# Fitting a minibinder to a fungal oxidoreductase

This site on an oxidoreductase from Sordariomycetes asks a binder to satisfy exposed backbone hydrogen-bonding groups along a strand edge, cover the hydrophobic side chains beside it, and accommodate the charges around the rim. The binder has 65 residues to do it with. All structures and outcomes here are model predictions, so experiments could show something different.

Target: MGAQSRKKTVLITGCSPGSIGEALVKEFLLHGDFAVFATSLPGEELPELEKLDVNCFQVDVTSTESVKTLKDHLAQHLGDDLDVLINCAGMNYVMPALDVDVDELKRIFDVNLFGVVRMTQAFSSSLINRKGVIVNVGSLAAYAPYVFGSSYNASKAALLAYGNTLRIELSPWR

Starting binder: MVIIEIDDDDDDNDPVINVLIDDDDDDDDDDDEKKKAIVKAIVQVTERALGGSSIKRLIIRVTSR

The predicted pose of the binder on its target:
């Protein structure tokens, strides 16, 4: 274990005002043992978190370049070390299964699954260096067939499958 | 009412926690209580996992009042 006075670092995606991600930031701060790095969409301000002196960044998880830029900005604060990644960014799409627009289906997967993959790949060396933890904020929709949720349910099932496989693959590096 | 279930694995120190939240959208009047329960549970399991506990899954269910 590192120095006991050092705070664990937590990077959280999807911290828009009113979101679960914003509430997570506040709860990690209240705990007191975490240095929190919050992200939101480009152009989205986080006034409540900025008043709390939280390190706020912007990232579009659907953009590999945006994720790379985030990694480079965070390196100035963290080097190549990260204790916790929380993948909380997500979107919904409500549409009867036979009416779904395949381009919207691609978009929800780009956020809910591929965005998690991009973030995980970008920060994997940092997390391995710290024997860190990845938290994937999914949904019971991975199992439960919420009506008009076929695209969302599918994306959350895919996230669960990805996360379960990743857990096994990362276990030797623990 | 929010029900929290923590699904532990053995002593493998699993590095990935899957959080499964119930997406019930008829609970507007207790959104703050649900949100508080969710985030407290996530912080708890994160701290336990950093301390070496094997936690693969956190399940958060919502029941009708």
């Amino acid at each position: 274990m590192g120095a006991q006075s050092r705070k664990k670092t937590v990077l959280i995606t999807g911290c828009s005002p009113g979101s679960i991600g914003e509430a997570l930031v506040k709860e990690f701060l209240l705990h007191g043992d975490f240095a929190v790095f919050a992200t939101s969409l480009p152009g989205e301000e986080l006034p409540e978190l900025e008043k709390l002196d939280v390190n706020c960044f912007q990232v579009d998880v659907t953009s590999t370049e945006s994720v790379k830029t985030l990694k480079d900005h965070l390196a100035q604060h963290l080097g190549d070390d990260l204790d916790v990644l929380i993948n909380c960014a997500g979107m919904n799409y409500v549409m009867p299964a036979l009416d779904v627009d395949v381009d919207e289906l691609k978009r929800i997967f780009d956020v809910n699954l591929f965005g998690v993959v991009r973030m995980t790949q970008a920060f994997s060396s940092s997390l391995i260096n710290r024997k860190g933890v990845i938290v994937n904020v999914g949904s019971l929709a991975a199992y439960a067939p919420y009506v008009f949720g076929s695209s969302y349910n599918a994306s959350k099932a895919a996230l669960l499958a990805y996360g379960n496989t990743l857990r096994i693959e990362l276990s030797p590096w623990r | 009412m929010v029900i929290i279930e923590i699904d532990d694995d053995d002593d493998d120190n699993d590095p990935v926690i899957n959080v499964l939240i119930d997406d019930d959208d008829d609970d507007d009047d207790d959104d703050d209580e649900k949100k508080k329960a969710i985030v407290k549970a996530i912080v708890q399991v994160t701290e336990r996992a950093l301390g070496g506990s094997s936690i693969k899954r956190l399940i958060i269910r919502v029941t009708s009042r």

The binder's second strand pairs with the target's Ile134 to Gly138, while its helix lies over the target's Ile20, Leu24 and Phe28. Replacements are always in the binder. Each trial is built on and compared with the reference, meaning the best design so far.

## The paired strand and the helix face

Trial 1, Pro15His + Val16Ala + Asn18Arg + Lys40Leu, is predicted to be very harmful, leaving no reliable binding arrangement. In the reference, Pro15 and Val16 rest on the target's Leu170 and Leu166, and Asn18 hydrogen-bonds to its Asn164. Disturbing these together may unseat the strand.

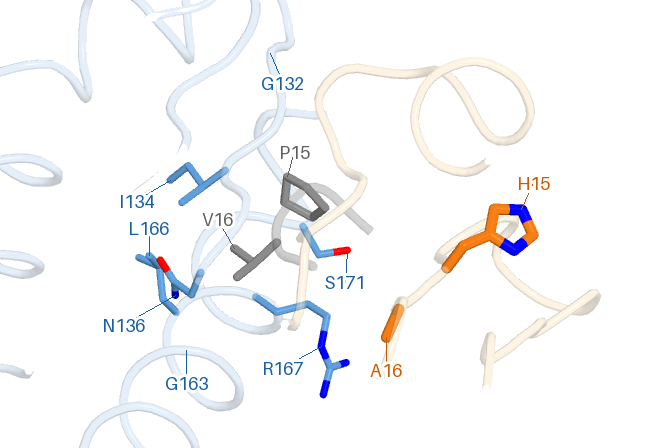
Val16Ala and Pro15His overlaid on the earlier pose, with old side chains gray, new ones orange, and target residues including Ile134, Leu166 and Arg167 blue. Each close-up shows one of several predicted models, with close polar atoms joined by dashes; the text counts only contacts that most of the models share.

With Val39Ile + Val43Leu + Lys56Leu in trial 2, the modelled interface deteriorates. The larger helix residues reach further, to the target's Ile20 and Phe34, but position 56 leaves its Arg167. Touching more residues need not mean fitting better.

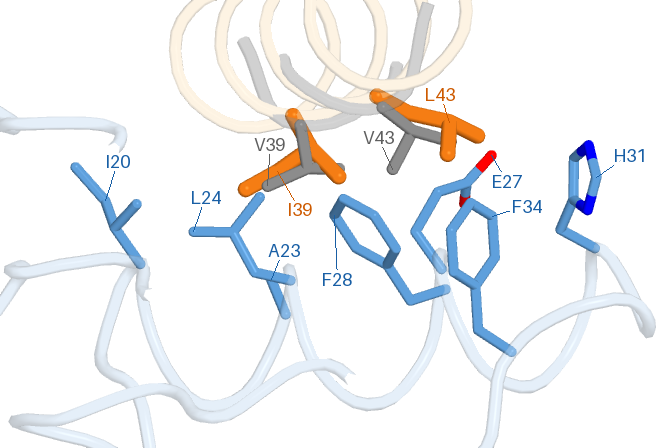
Val39Ile and Val43Leu beside the target's Ile20, Leu24, Phe28 and Phe34.

Trial 3 tests Ala49Leu, which is predicted to be harmful. Leucine meets only the target's Val133, as alanine does, while the binder's Ile38 loses the target's Ile20. The added bulk may shift the helix.

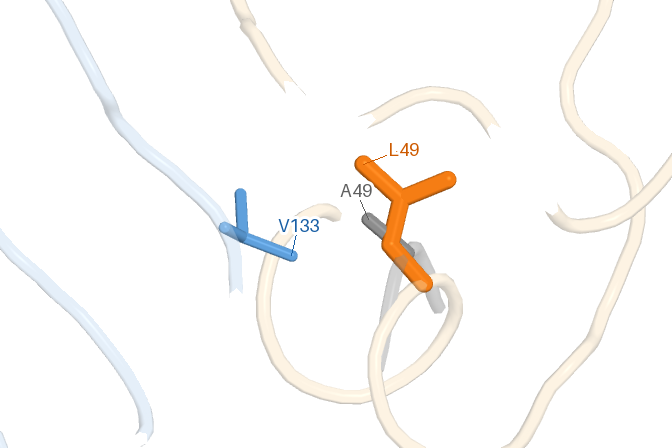
Ala49Leu next to the target's Val133.

In trial 4, Leu50Trp makes the modelled interface deteriorate sharply. Tryptophan gives up leucine's contacts with the target's Phe34 and Val133, and the helix's other end loses the target's Ile20. The broad ring probably fits this hydrophobic patch poorly.

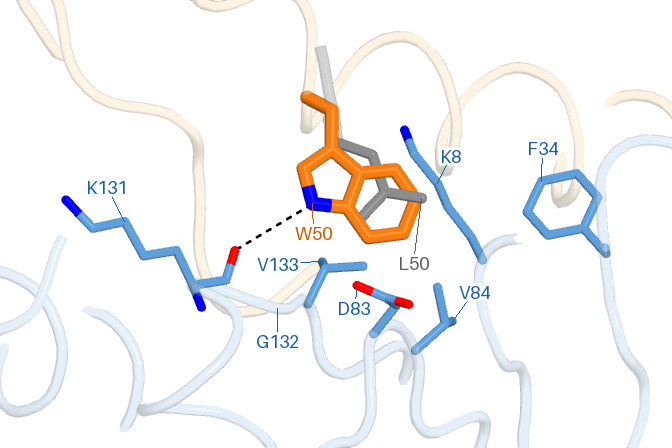
Leu50Trp among the target's Lys8, Phe34, Val84 and Val133.

Val16Ile + Val43Ala + Leu50Ala + Ile60Gln, trial 5, is predicted to be harmful. Ile16 retains valine's partners, but Ala43 no longer reaches the target's Glu27 or His31, and Ala50 abandons its Val84 and Val133. Thinner helix packing is a plausible cause.

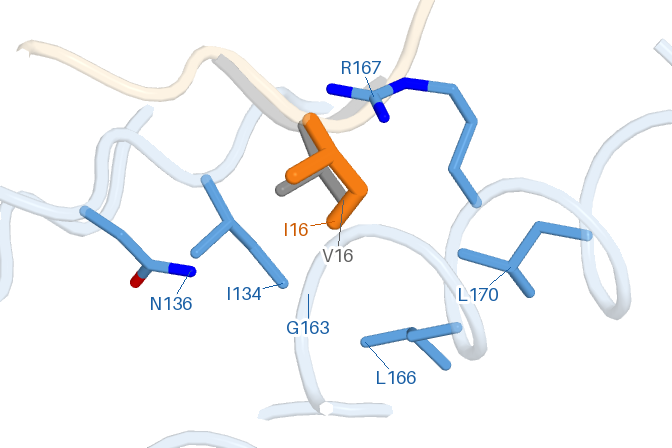
Val16Ile near the target's Ile134, Leu166 and Arg167.

## The approach loop and the middle of the helix

Trial 6 brings Asp14Ser + Val39Ala + Arg65Asn, and the modelled interface improves. Ser14 trades a salt bridge to the target's Arg167 for a hydrogen bond to that residue's backbone, and its own backbone bonds to the target's Arg174. The binder's Asp12 takes over the salt bridge. Ala39 keeps valine's partners, and position 65 stays out of contact. The loop rearrangement may explain the gain, though no replacement is isolated. All three enter the reference.

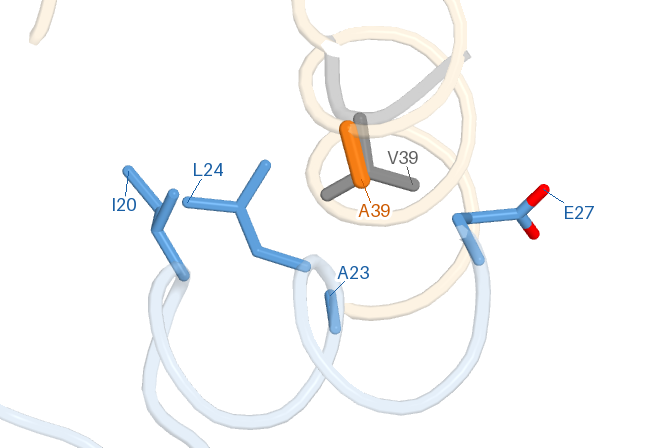
Val39Ala facing the target's Ala23, Leu24 and Glu27.

For trial 7, Val19Tyr + Ala39Tyr + Ile42Tyr + Lys56Ala is predicted to be severely harmful, and the binder has no dependable placement. Val19 belongs to the paired strand, while Ala39 and Ile42 lie against the target's Leu24. Three tyrosines likely overcrowd these surfaces.

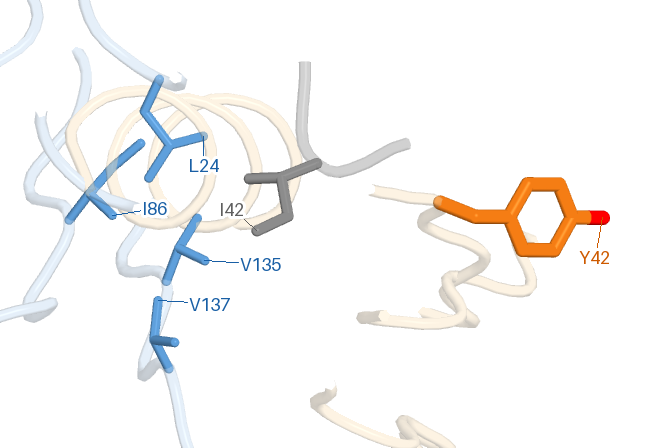
Ile42Tyr overlaid on the earlier pose, near the target's Leu24, Val135 and Val137.

The replacements in trial 8 are Asp25Ser + Lys35Ser + Ala39Glu + Lys40Leu, and the modelled interface deteriorates. Ser35 loses lysine's hydrogen bond to the backbone of the target's Gly18. Glu39 puts a carboxylate against the target's hydrophobic Leu24 and acidic Glu27. Either could be costly.

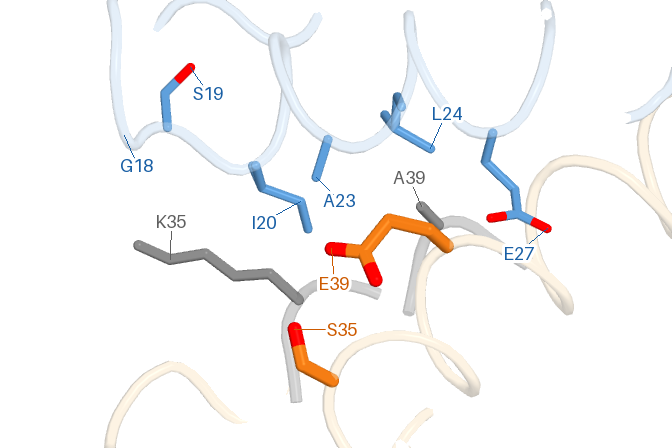
Ala39Glu and Lys35Ser by the target's Gly18, Leu24 and Glu27.

## The rim and the helix contacts

Asp24Ser, trial 9, is predicted to be harmless, with no clear benefit. Serine touches the target's Tyr146 where aspartate has no steady partner, but the reference stays unchanged.

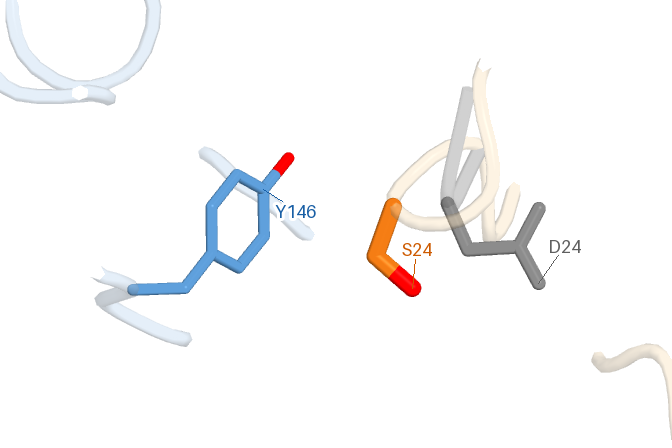
Asp24Ser beside the target's Tyr146.

Trial 10 combines Asp24Ser + Lys34Val + Lys40Glu + Glu47Ile, and is predicted to be helpful. Ile47 exchanges a hydrogen bond to the target's His31 for packing against both His31 and Phe34, a natural setting for a hydrocarbon side chain. Glu40 sits near the like-charged target Glu27, but the binder's Lys36 now forms a salt bridge there. Ser24 and Val34 make no steady contact. Individual contributions are uncertain, and all four are carried forward.

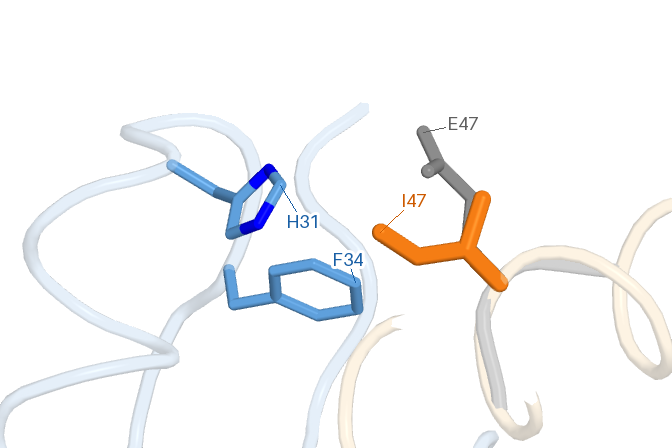
Glu47Ile against the target's His31 and Phe34.

Under Asn13Gln + Lys35Phe + Ala39Glu in trial 11, the modelled interface deteriorates greatly. Gln13 still touches the target's Arg174, but the loop loses bonds to its Arg167. Phe35 cannot donate lysine's hydrogen bond, and Glu39 leaves the target's Leu24 and approaches its Glu27, where repulsion is likely.

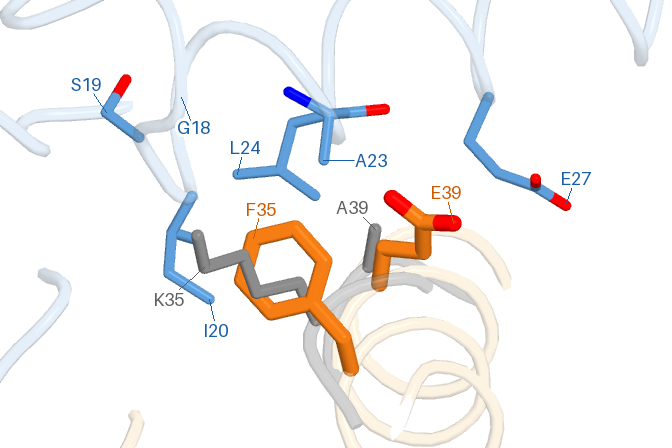
Lys35Phe and Ala39Glu near the target's Gly18, Ile20 and Glu27.

Trial 12, Thr46Arg, is predicted to be very harmful. Arginine keeps threonine's contacts with the target's Phe28 and Val84 and adds its Val133, but none of these side chains can offset a charge. The binder's loop also loses bonds to the target's Arg167, suggesting a wider disturbance.

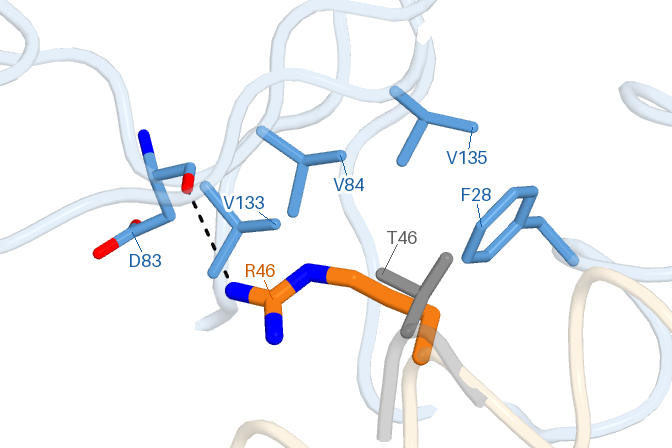
Thr46Arg among the target's Phe28, Val84 and Val133.

## The loop against the target's Arg167 helix

In trial 13, Asp12Tyr is predicted to be helpful. Position 12 gives up its salt bridge to the target's Arg167 and packs on its Ile168 and Ser171. The binder's Asp9 now contacts that arginine, and Asn13 hydrogen-bonds to the target's Arg174. The ring probably covers nonpolar surface that aspartate cannot. This variant becomes the reference.

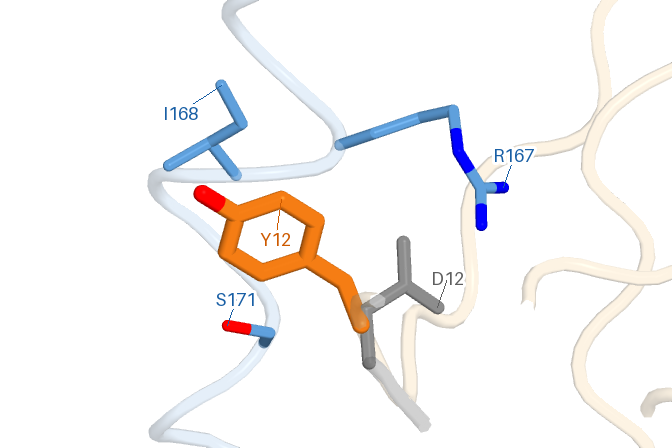
Asp12Tyr beside the target's Arg167, Ile168 and Ser171.

The modelled interface deteriorates with Ser14Ala + Asp22Tyr + Leu50Ile in trial 14. Ala14 loses both of serine's hydrogen bonds, Ile50 misses the target's Val133, and Tyr22 finds nothing beyond the target's Leu140, which aspartate already touches.

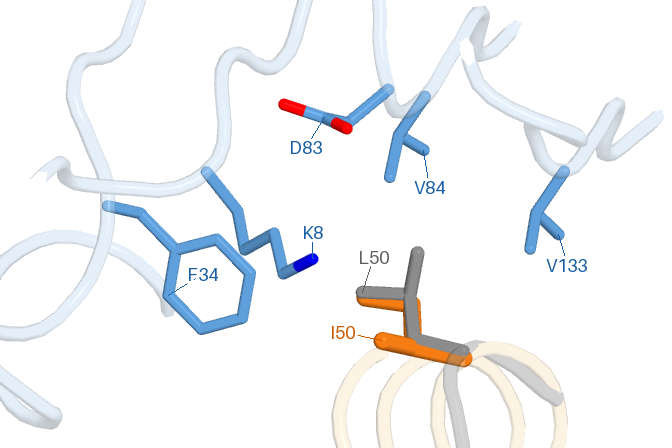
Leu50Ile near the target's Phe34, Val84 and Val133.

Trial 15, Tyr12Asp + Ser14Asp + Glu40Lys + Ile59Lys, is predicted to be strongly harmful. Restoring the aspartates removes the tyrosine packing and serine's hydrogen bonds without recovering their salt bridges. The binder's Lys36 loses its pairing with the target's Glu27, and Lys59 leaves the target's Leu140.

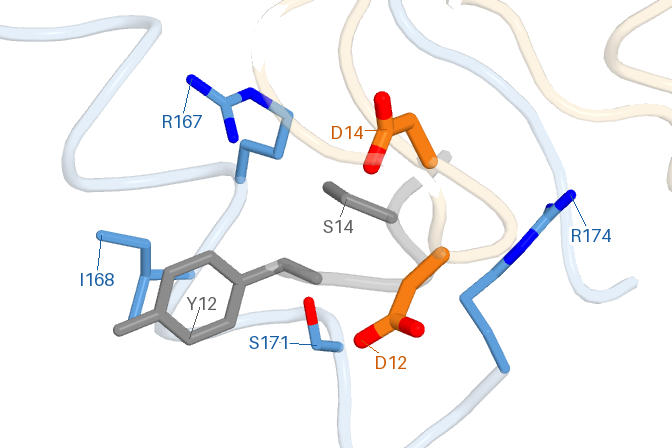
Ser14Asp and Tyr12Asp by the target's Arg167, Ile168 and Arg174.

With Ser14Thr + Pro15Val + Asp22Arg + Ile38Asn in trial 16, the modelled interface deteriorates drastically, and no trustworthy complex emerges. In the reference, Ser14 and Pro15 lead into the paired strand, and Ile38 covers the target's Ile20. Reshaping that entry while making a hydrophobic contact polar may be too much, but the cause cannot be pinned down.

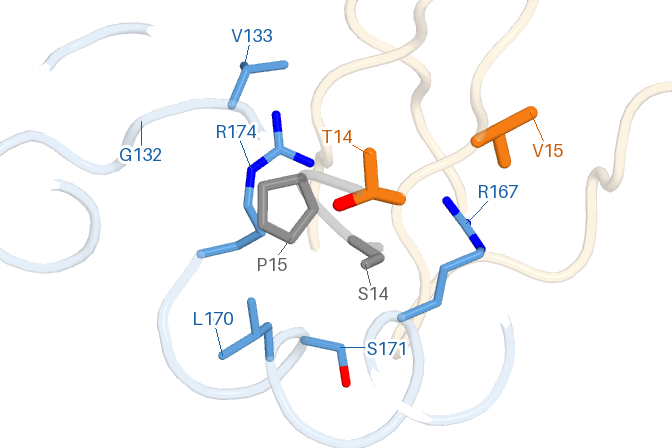
Pro15Val and Ser14Thr overlaid on the earlier pose, near the target's Arg167, Leu170 and Arg174.

## What this target wants

The best design comes from trial 13 and is predicted to bind far better than the start. It carries Asp12Tyr + Asp14Ser + Asp24Ser + Lys34Val + Val39Ala + Lys40Glu + Glu47Ile + Arg65Asn.

Final binder: MVIIEIDDDDDYNSPVINVLIDDSDDDDDDDDEVKKAIAEAIVQVTIRALGGSSIKRLIIRVTSN

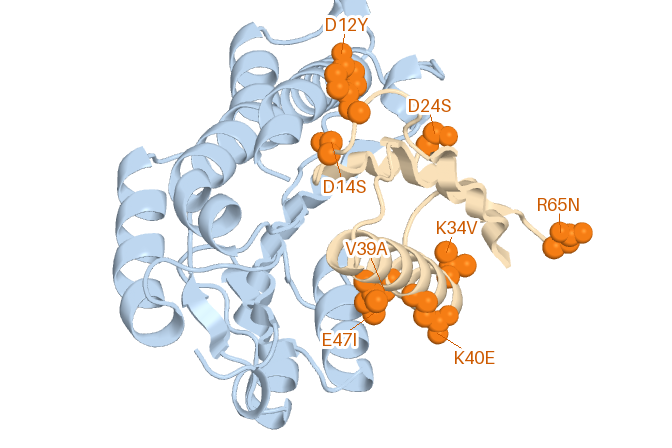
The whole final complex, with the target pale blue, the binder pale orange, and side chains that differ from the start as orange spheres.

The predictions favor preserving the backbone pairing of binder residues 15 to 21. In the preceding loop, they favor aromatic Tyr12 over the target's Ile168 and small, hydrogen-bonding Ser14 beside its Arg167, with Asp9 supplying the countercharge.

On the binder's helix, they favor Lys35 for the target's Gly18 backbone, small Ala39 and Ala49, compact uncharged Thr46, and aliphatic Ile38, Ile42, Val43, Ile47 and Leu50. The clearest things to avoid are arginine at 46, leucine at 49 and tryptophan at 50, each tested alone. Glutamate at 39, losing Lys35 and crowding the paired strand also look unfavorable, though that evidence comes only from combined replacements.